Biochemist: This site on a PDZ domain-containing protein from an Acidobacteriota bacterium sets nonpolar side chains, which favor burial, beside a glutamate and a run of arginines, which need water or polar partners. How does a nanobody accommodate both?

The target is: MLTTGYVRHLWLGVGSTVNLADFPDLANALRLGTDRGLMIIETYQNSPASRAGLRGATDVVRVGRRRLPVGGDVILEFQGKAINSAQELASEIDHYKAGDKVTVTVLRGNRKIDIPVTLEEAPRQ

The starting nanobody is: QVQLVESVGGLVQPGDSLRLSCAASGPGLQPLNHAWFRQVPGKEREFVSHIILNIKADYADSVEGRFTISRDSAKRTVYLQMNTLAPEDTAAYYCAAAQELDDDDFYESEFDSWGQGTLVTVSS

Structural biologist: All the structures and binding outcomes here are computed, not measured. Numbering is sequential along each chain, without an antibody scheme. Initially, the binder's CDR2 covers target I41, V60 and P69, CDR1 meets Y44, and CDR3 faces the arginines. Framework R71 forms a salt bridge with target E42.

Biochemist: What does N33K do in CDR1?

Structural biologist: N33 has no lasting contact with the target. The variant ranks about level with its parent, the best design so far. Lysine finds no steady partner either, so we keep N33.

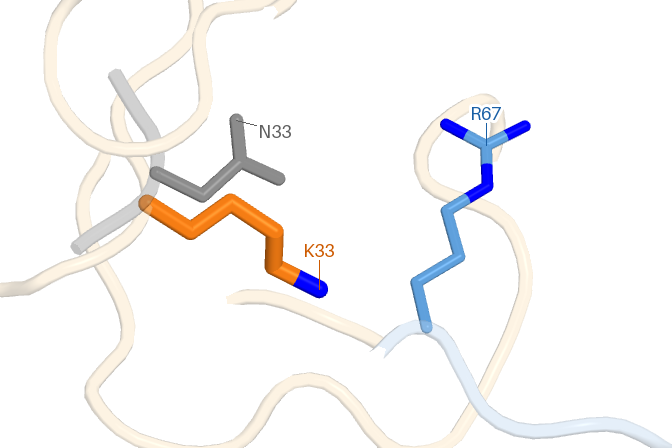
N33K is shown near target R67, with the old side chain gray, the new one orange and the target blue. Dashes in these pictures mark polar contacts in a single prediction; only those that persist from model to model count as bonds in the text.

Biochemist: And I55Y/D103E?

Structural biologist: In CDR2, I55 lies along target A57, T58, D59 and V60, while D103 in CDR3 pairs with target R65. The variant ranks far worse. It cannot be placed reliably on the target, so contacts can't tell us which swap is responsible.

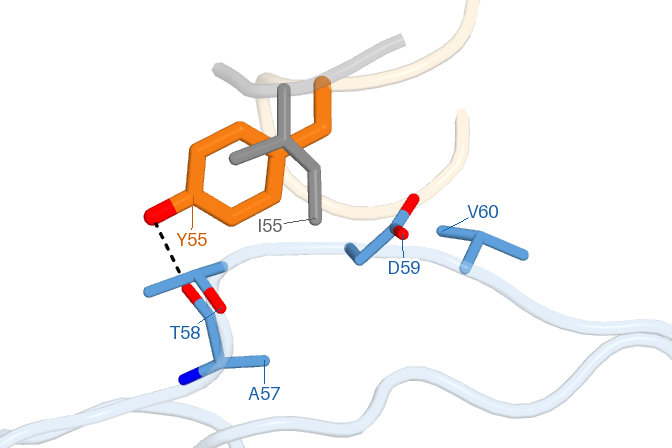
I55Y is shown with target A57 through V60.

Biochemist: What about I55L?

Structural biologist: This replaces the same isoleucine on that strand, and is predicted to boost binding greatly. Leucine touches the same residues, but moving the branch away from the backbone may improve the fit. Elsewhere, binder D58 and D104 gain salt bridges to target R67, and I52 reaches target P69, while L101 loses its packing against both. This becomes the parent.

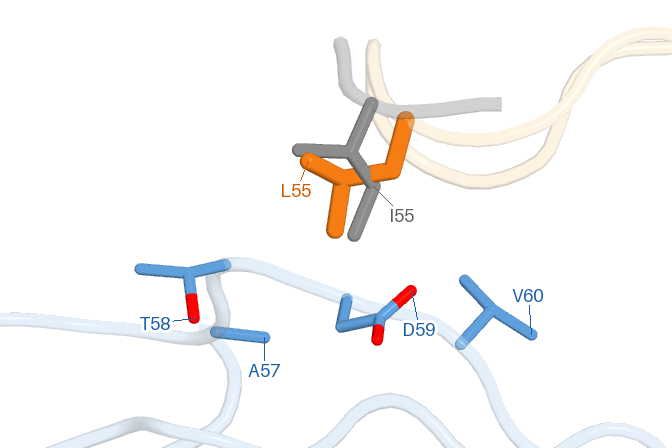
I55L is shown against target A57 through V60.

Biochemist: How does L53K/D103E fare?

Structural biologist: L53 in CDR2 rests against target E42 and P69, and D103 pairs with target R65. The ranking hardly moves, so the parent stays. K53 still lies against E42 and hydrogen-bonds to the target's A57 backbone, perhaps offsetting the lost P69 contact. E103 preserves the salt bridge.

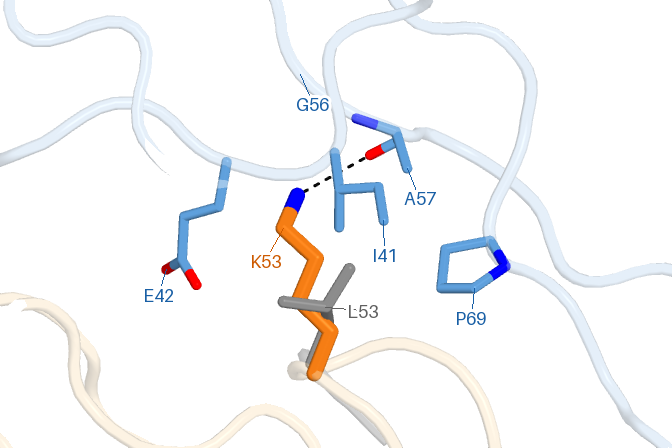
L53K is shown among target I41, E42, A57 and P69.

Biochemist: And L53T/L101D/D103Q?

Structural biologist: L53 and D103 have those same partners, and L101 in CDR3 grazes target R66. The combination is expected to hurt. D101 gains a salt bridge to target R67, but Q103 loses the one to R65, and T53 retains only P69. Those losses may outweigh the gain, though no swap is isolated.

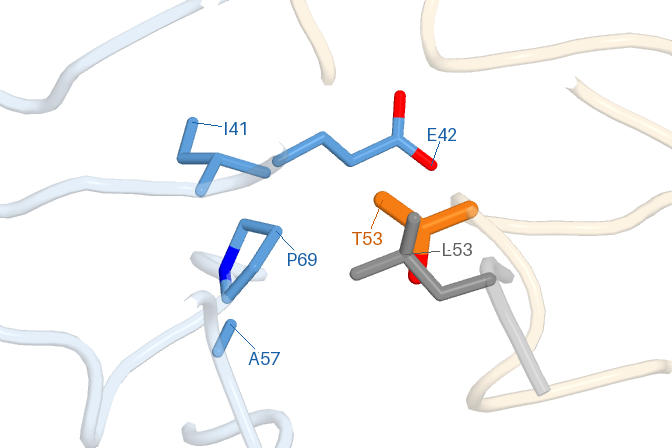
L53T is shown with target I41, E42, A57 and P69.

Biochemist: What happens with I52P?

Structural biologist: I52 in CDR2 sits against target V60 and P69. Proline is predicted to diminish binding sharply, and no dependable bound arrangement emerges. It probably sacrifices nonpolar contact while constraining the loop's backbone.

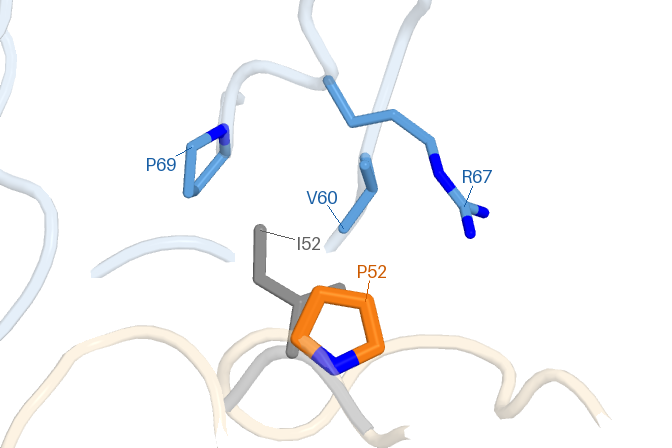
I52P is overlaid on the parent's pose beside target V60, R67 and P69.

Biochemist: And D102E, in CDR3?

Structural biologist: D102 only brushes target R65. The variant ranks much the same and isn't kept. Glutamate skims R65 and R66, apparently gaining little from its extra length.

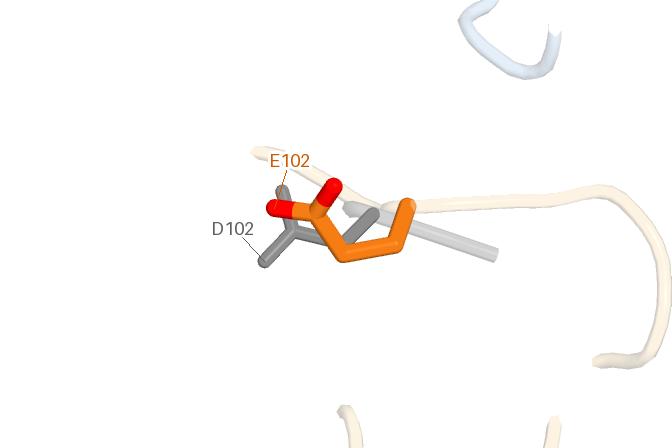
D102E is shown with no target residue close enough to draw.

Biochemist: What about L32Q?

Structural biologist: L32 in CDR1 leans on target I41. Predicted binding is essentially unchanged, and the parent stands. Glutamine maintains the contact, suggesting that it doesn't require a wholly nonpolar side chain.

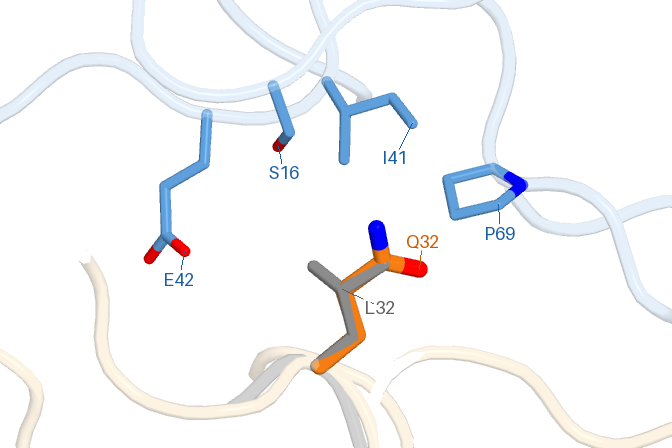
L32Q is shown near target S16, I41, E42 and P69.

Biochemist: How about Q30F/D58K/D102E?

Structural biologist: Q30 in CDR1 grazes target E42, D58 in CDR2 pairs with target R67, and D102 brushes target R65. This ranks worse. E102 now bridges to R65, but neither F30 nor K58 holds a contact, and binder I52 slips off P69. Reversing a charge beside R67 is a plausible cause, though the swaps aren't separated.

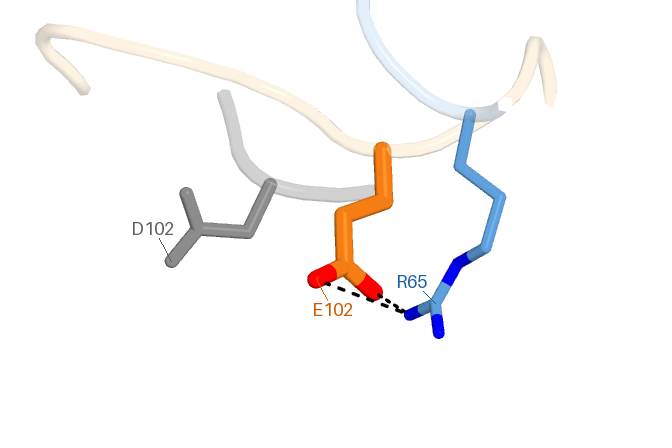
D102E is shown beside target R65.

Biochemist: What does D104Q do?

Structural biologist: D104 in CDR3 forms salt bridges with target R62 and R67. The swap is expected to make little difference and isn't adopted. Glutamine loses both and merely grazes R65. Perhaps those bridges only just repay the cost of taking the charges out of water.

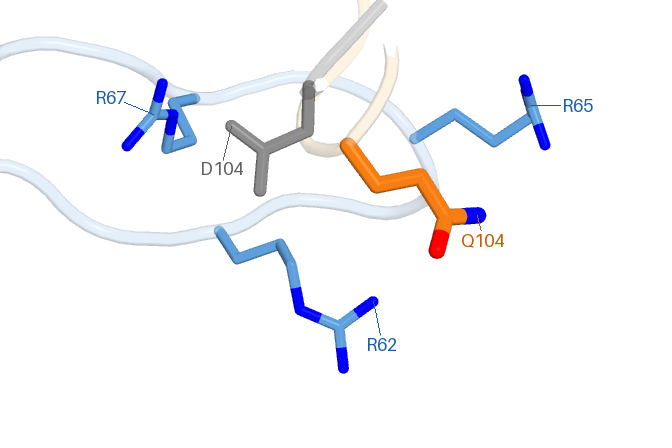
D104Q is shown with target R62, R65 and R67.

Biochemist: And L32T/N33Y/K56A?

Structural biologist: L32 contacts target I41, N33 lacks a regular partner, and K56 in CDR2 touches target V60 with its charge near R67. Together the swaps are expected to help, and all carry forward. Y33 hydrogen-bonds to the R67 backbone, A56 keeps V60 without the like charge, and T32 makes only light contacts. Binder I52 also gains R67, and D104 forms a backbone hydrogen bond with target R65. Added bonding and reduced repulsion could both contribute.

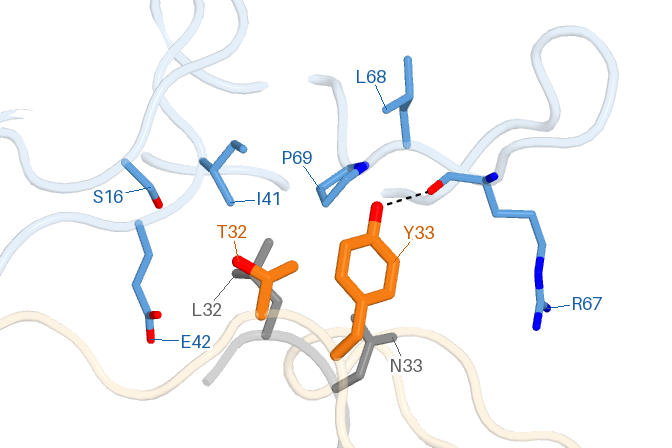
L32T and N33Y are shown near target S16, I41, E42 and R67 through P69.

Biochemist: What about D103S on this parent?

Structural biologist: D103 lies against target R65 and forms a salt bridge with it. The variant ranks about equal, leaving the parent in place. Serine only skims R65 and R66, so that bridge seems dispensable.

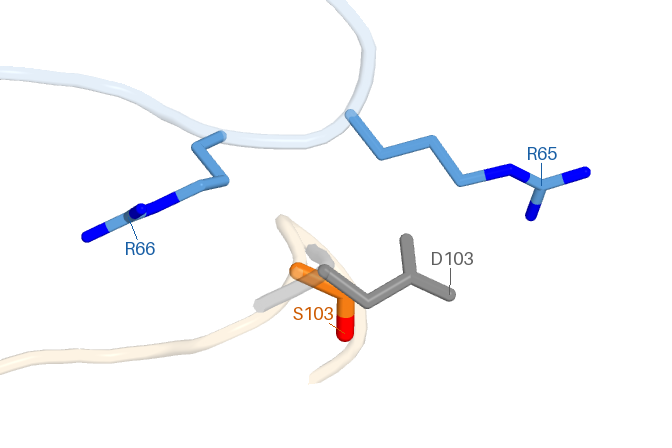
D103S is shown beside target R65 and R66.

Biochemist: And L53T alone?

Structural biologist: Here L53 nestles against target I41, E42 and P69. The swap is predicted to diminish binding greatly. Threonine makes only glancing contact with them, and binder L29 loses its hydrogen bond to target Y44. The shorter side chain probably can't span this patch.

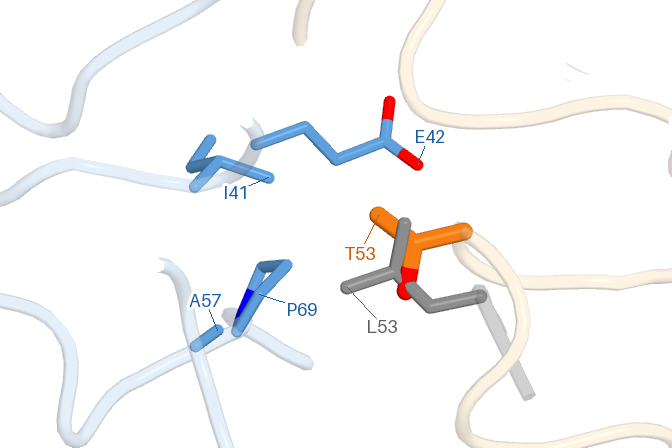
L53T is shown among target I41, E42, A57 and P69.

Biochemist: How does L55Y fare?

Structural biologist: L55 covers the target strand from A57 to V60. Tyrosine ranks far worse. It hydrogen-bonds to the A57 backbone but loses D59 and V60, while binder L53 leaves target E42. The ring may be too bulky to settle as leucine does.

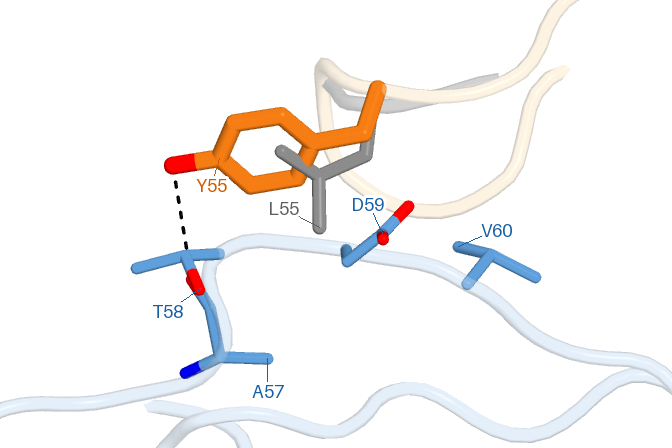
L55Y is shown along target A57 through V60.

Biochemist: And L55F?

Structural biologist: Leucine starts with the same strand contacts, and this swap is expected to hurt badly too. Phenylalanine retains them all, although framework S73 loses its hydrogen bond to target E42. The local contacts don't explain the drop, but the ring might shift the binder's seating.

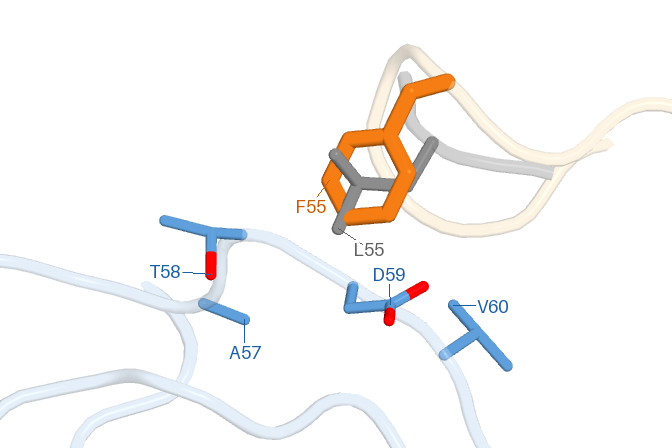
L55F is shown against target A57 through V60.

Biochemist: What about L101K/D103S?

Structural biologist: L101 grazes target R66, and D103 pairs with target R65. The combination is predicted to boost binding and becomes the parent. K101 still only brushes R66, S103 rests against R65, and binder D104 gains contact with R66. Since D103S alone is neutral, L101K appears to matter, by itself or together with serine. The contacts don't show why lysine would suit this positive neighborhood.

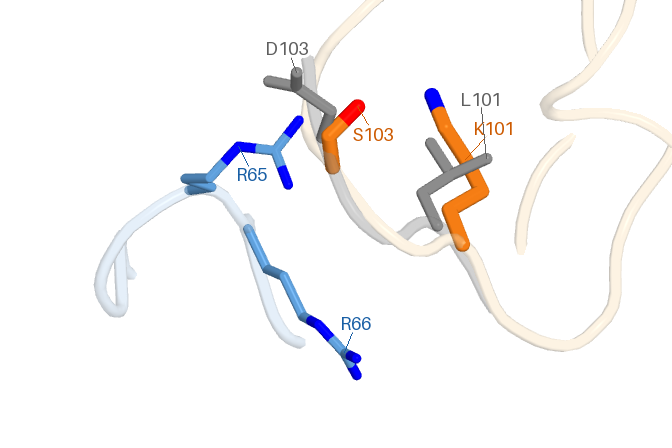
L101K and D103S are shown with target R65 and R66.

Biochemist: Which design comes out best overall?

Structural biologist: The one carrying L32T/N33Y/I55L/K56A/L101K/D103S. It ranks far better than the start, with a confidently predicted interface.

Its sequence is: QVQLVESVGGLVQPGDSLRLSCAASGPGLQPTYHAWFRQVPGKEREFVSHIILNLAADYADSVEGRFTISRDSAKRTVYLQMNTLAPEDTAAYYCAAAQEKDSDDFYESEFDSWGQGTLVTVSS

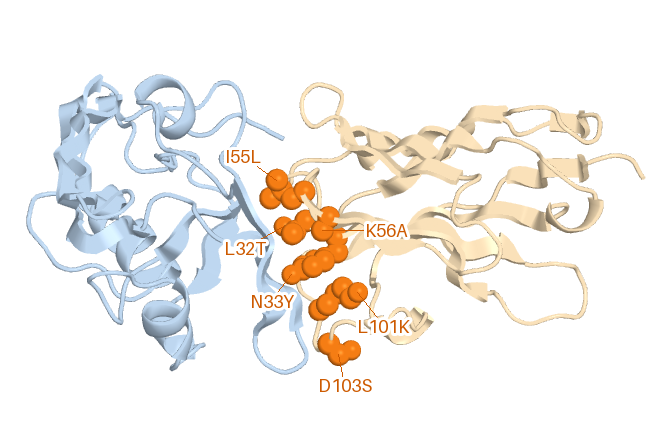
The final complex is shown with the target pale blue, the binder pale orange and the changed side chains as orange spheres.

Biochemist: So what does this target want from a binder?

Structural biologist: The predictions favor a closely fitted, aliphatic CDR2: I52 against target V60, R67 and P69, L53 over I41 and P69, and leucine in particular at 55, along A57 to V60. Binder position 53 seems to need reach, since lysine is tolerated in a paired swap.

Around that core, binder L29 meets target Y44 and R71 pairs with target E42, though neither is varied. Near target R67, the predictions favor binder T32, Y33 and A56 as a group, with D58 retained. Binder D104 and D105 pair with the target's arginines, yet the salt bridge at 103 or those at 104 can go at little predicted cost, and K101 with S103 is favored, so charge alone is a poor guide in CDR3.

They argue against proline at binder position 52, threonine at 53, aromatic rings at 55 and, less certainly, a positive charge at 58.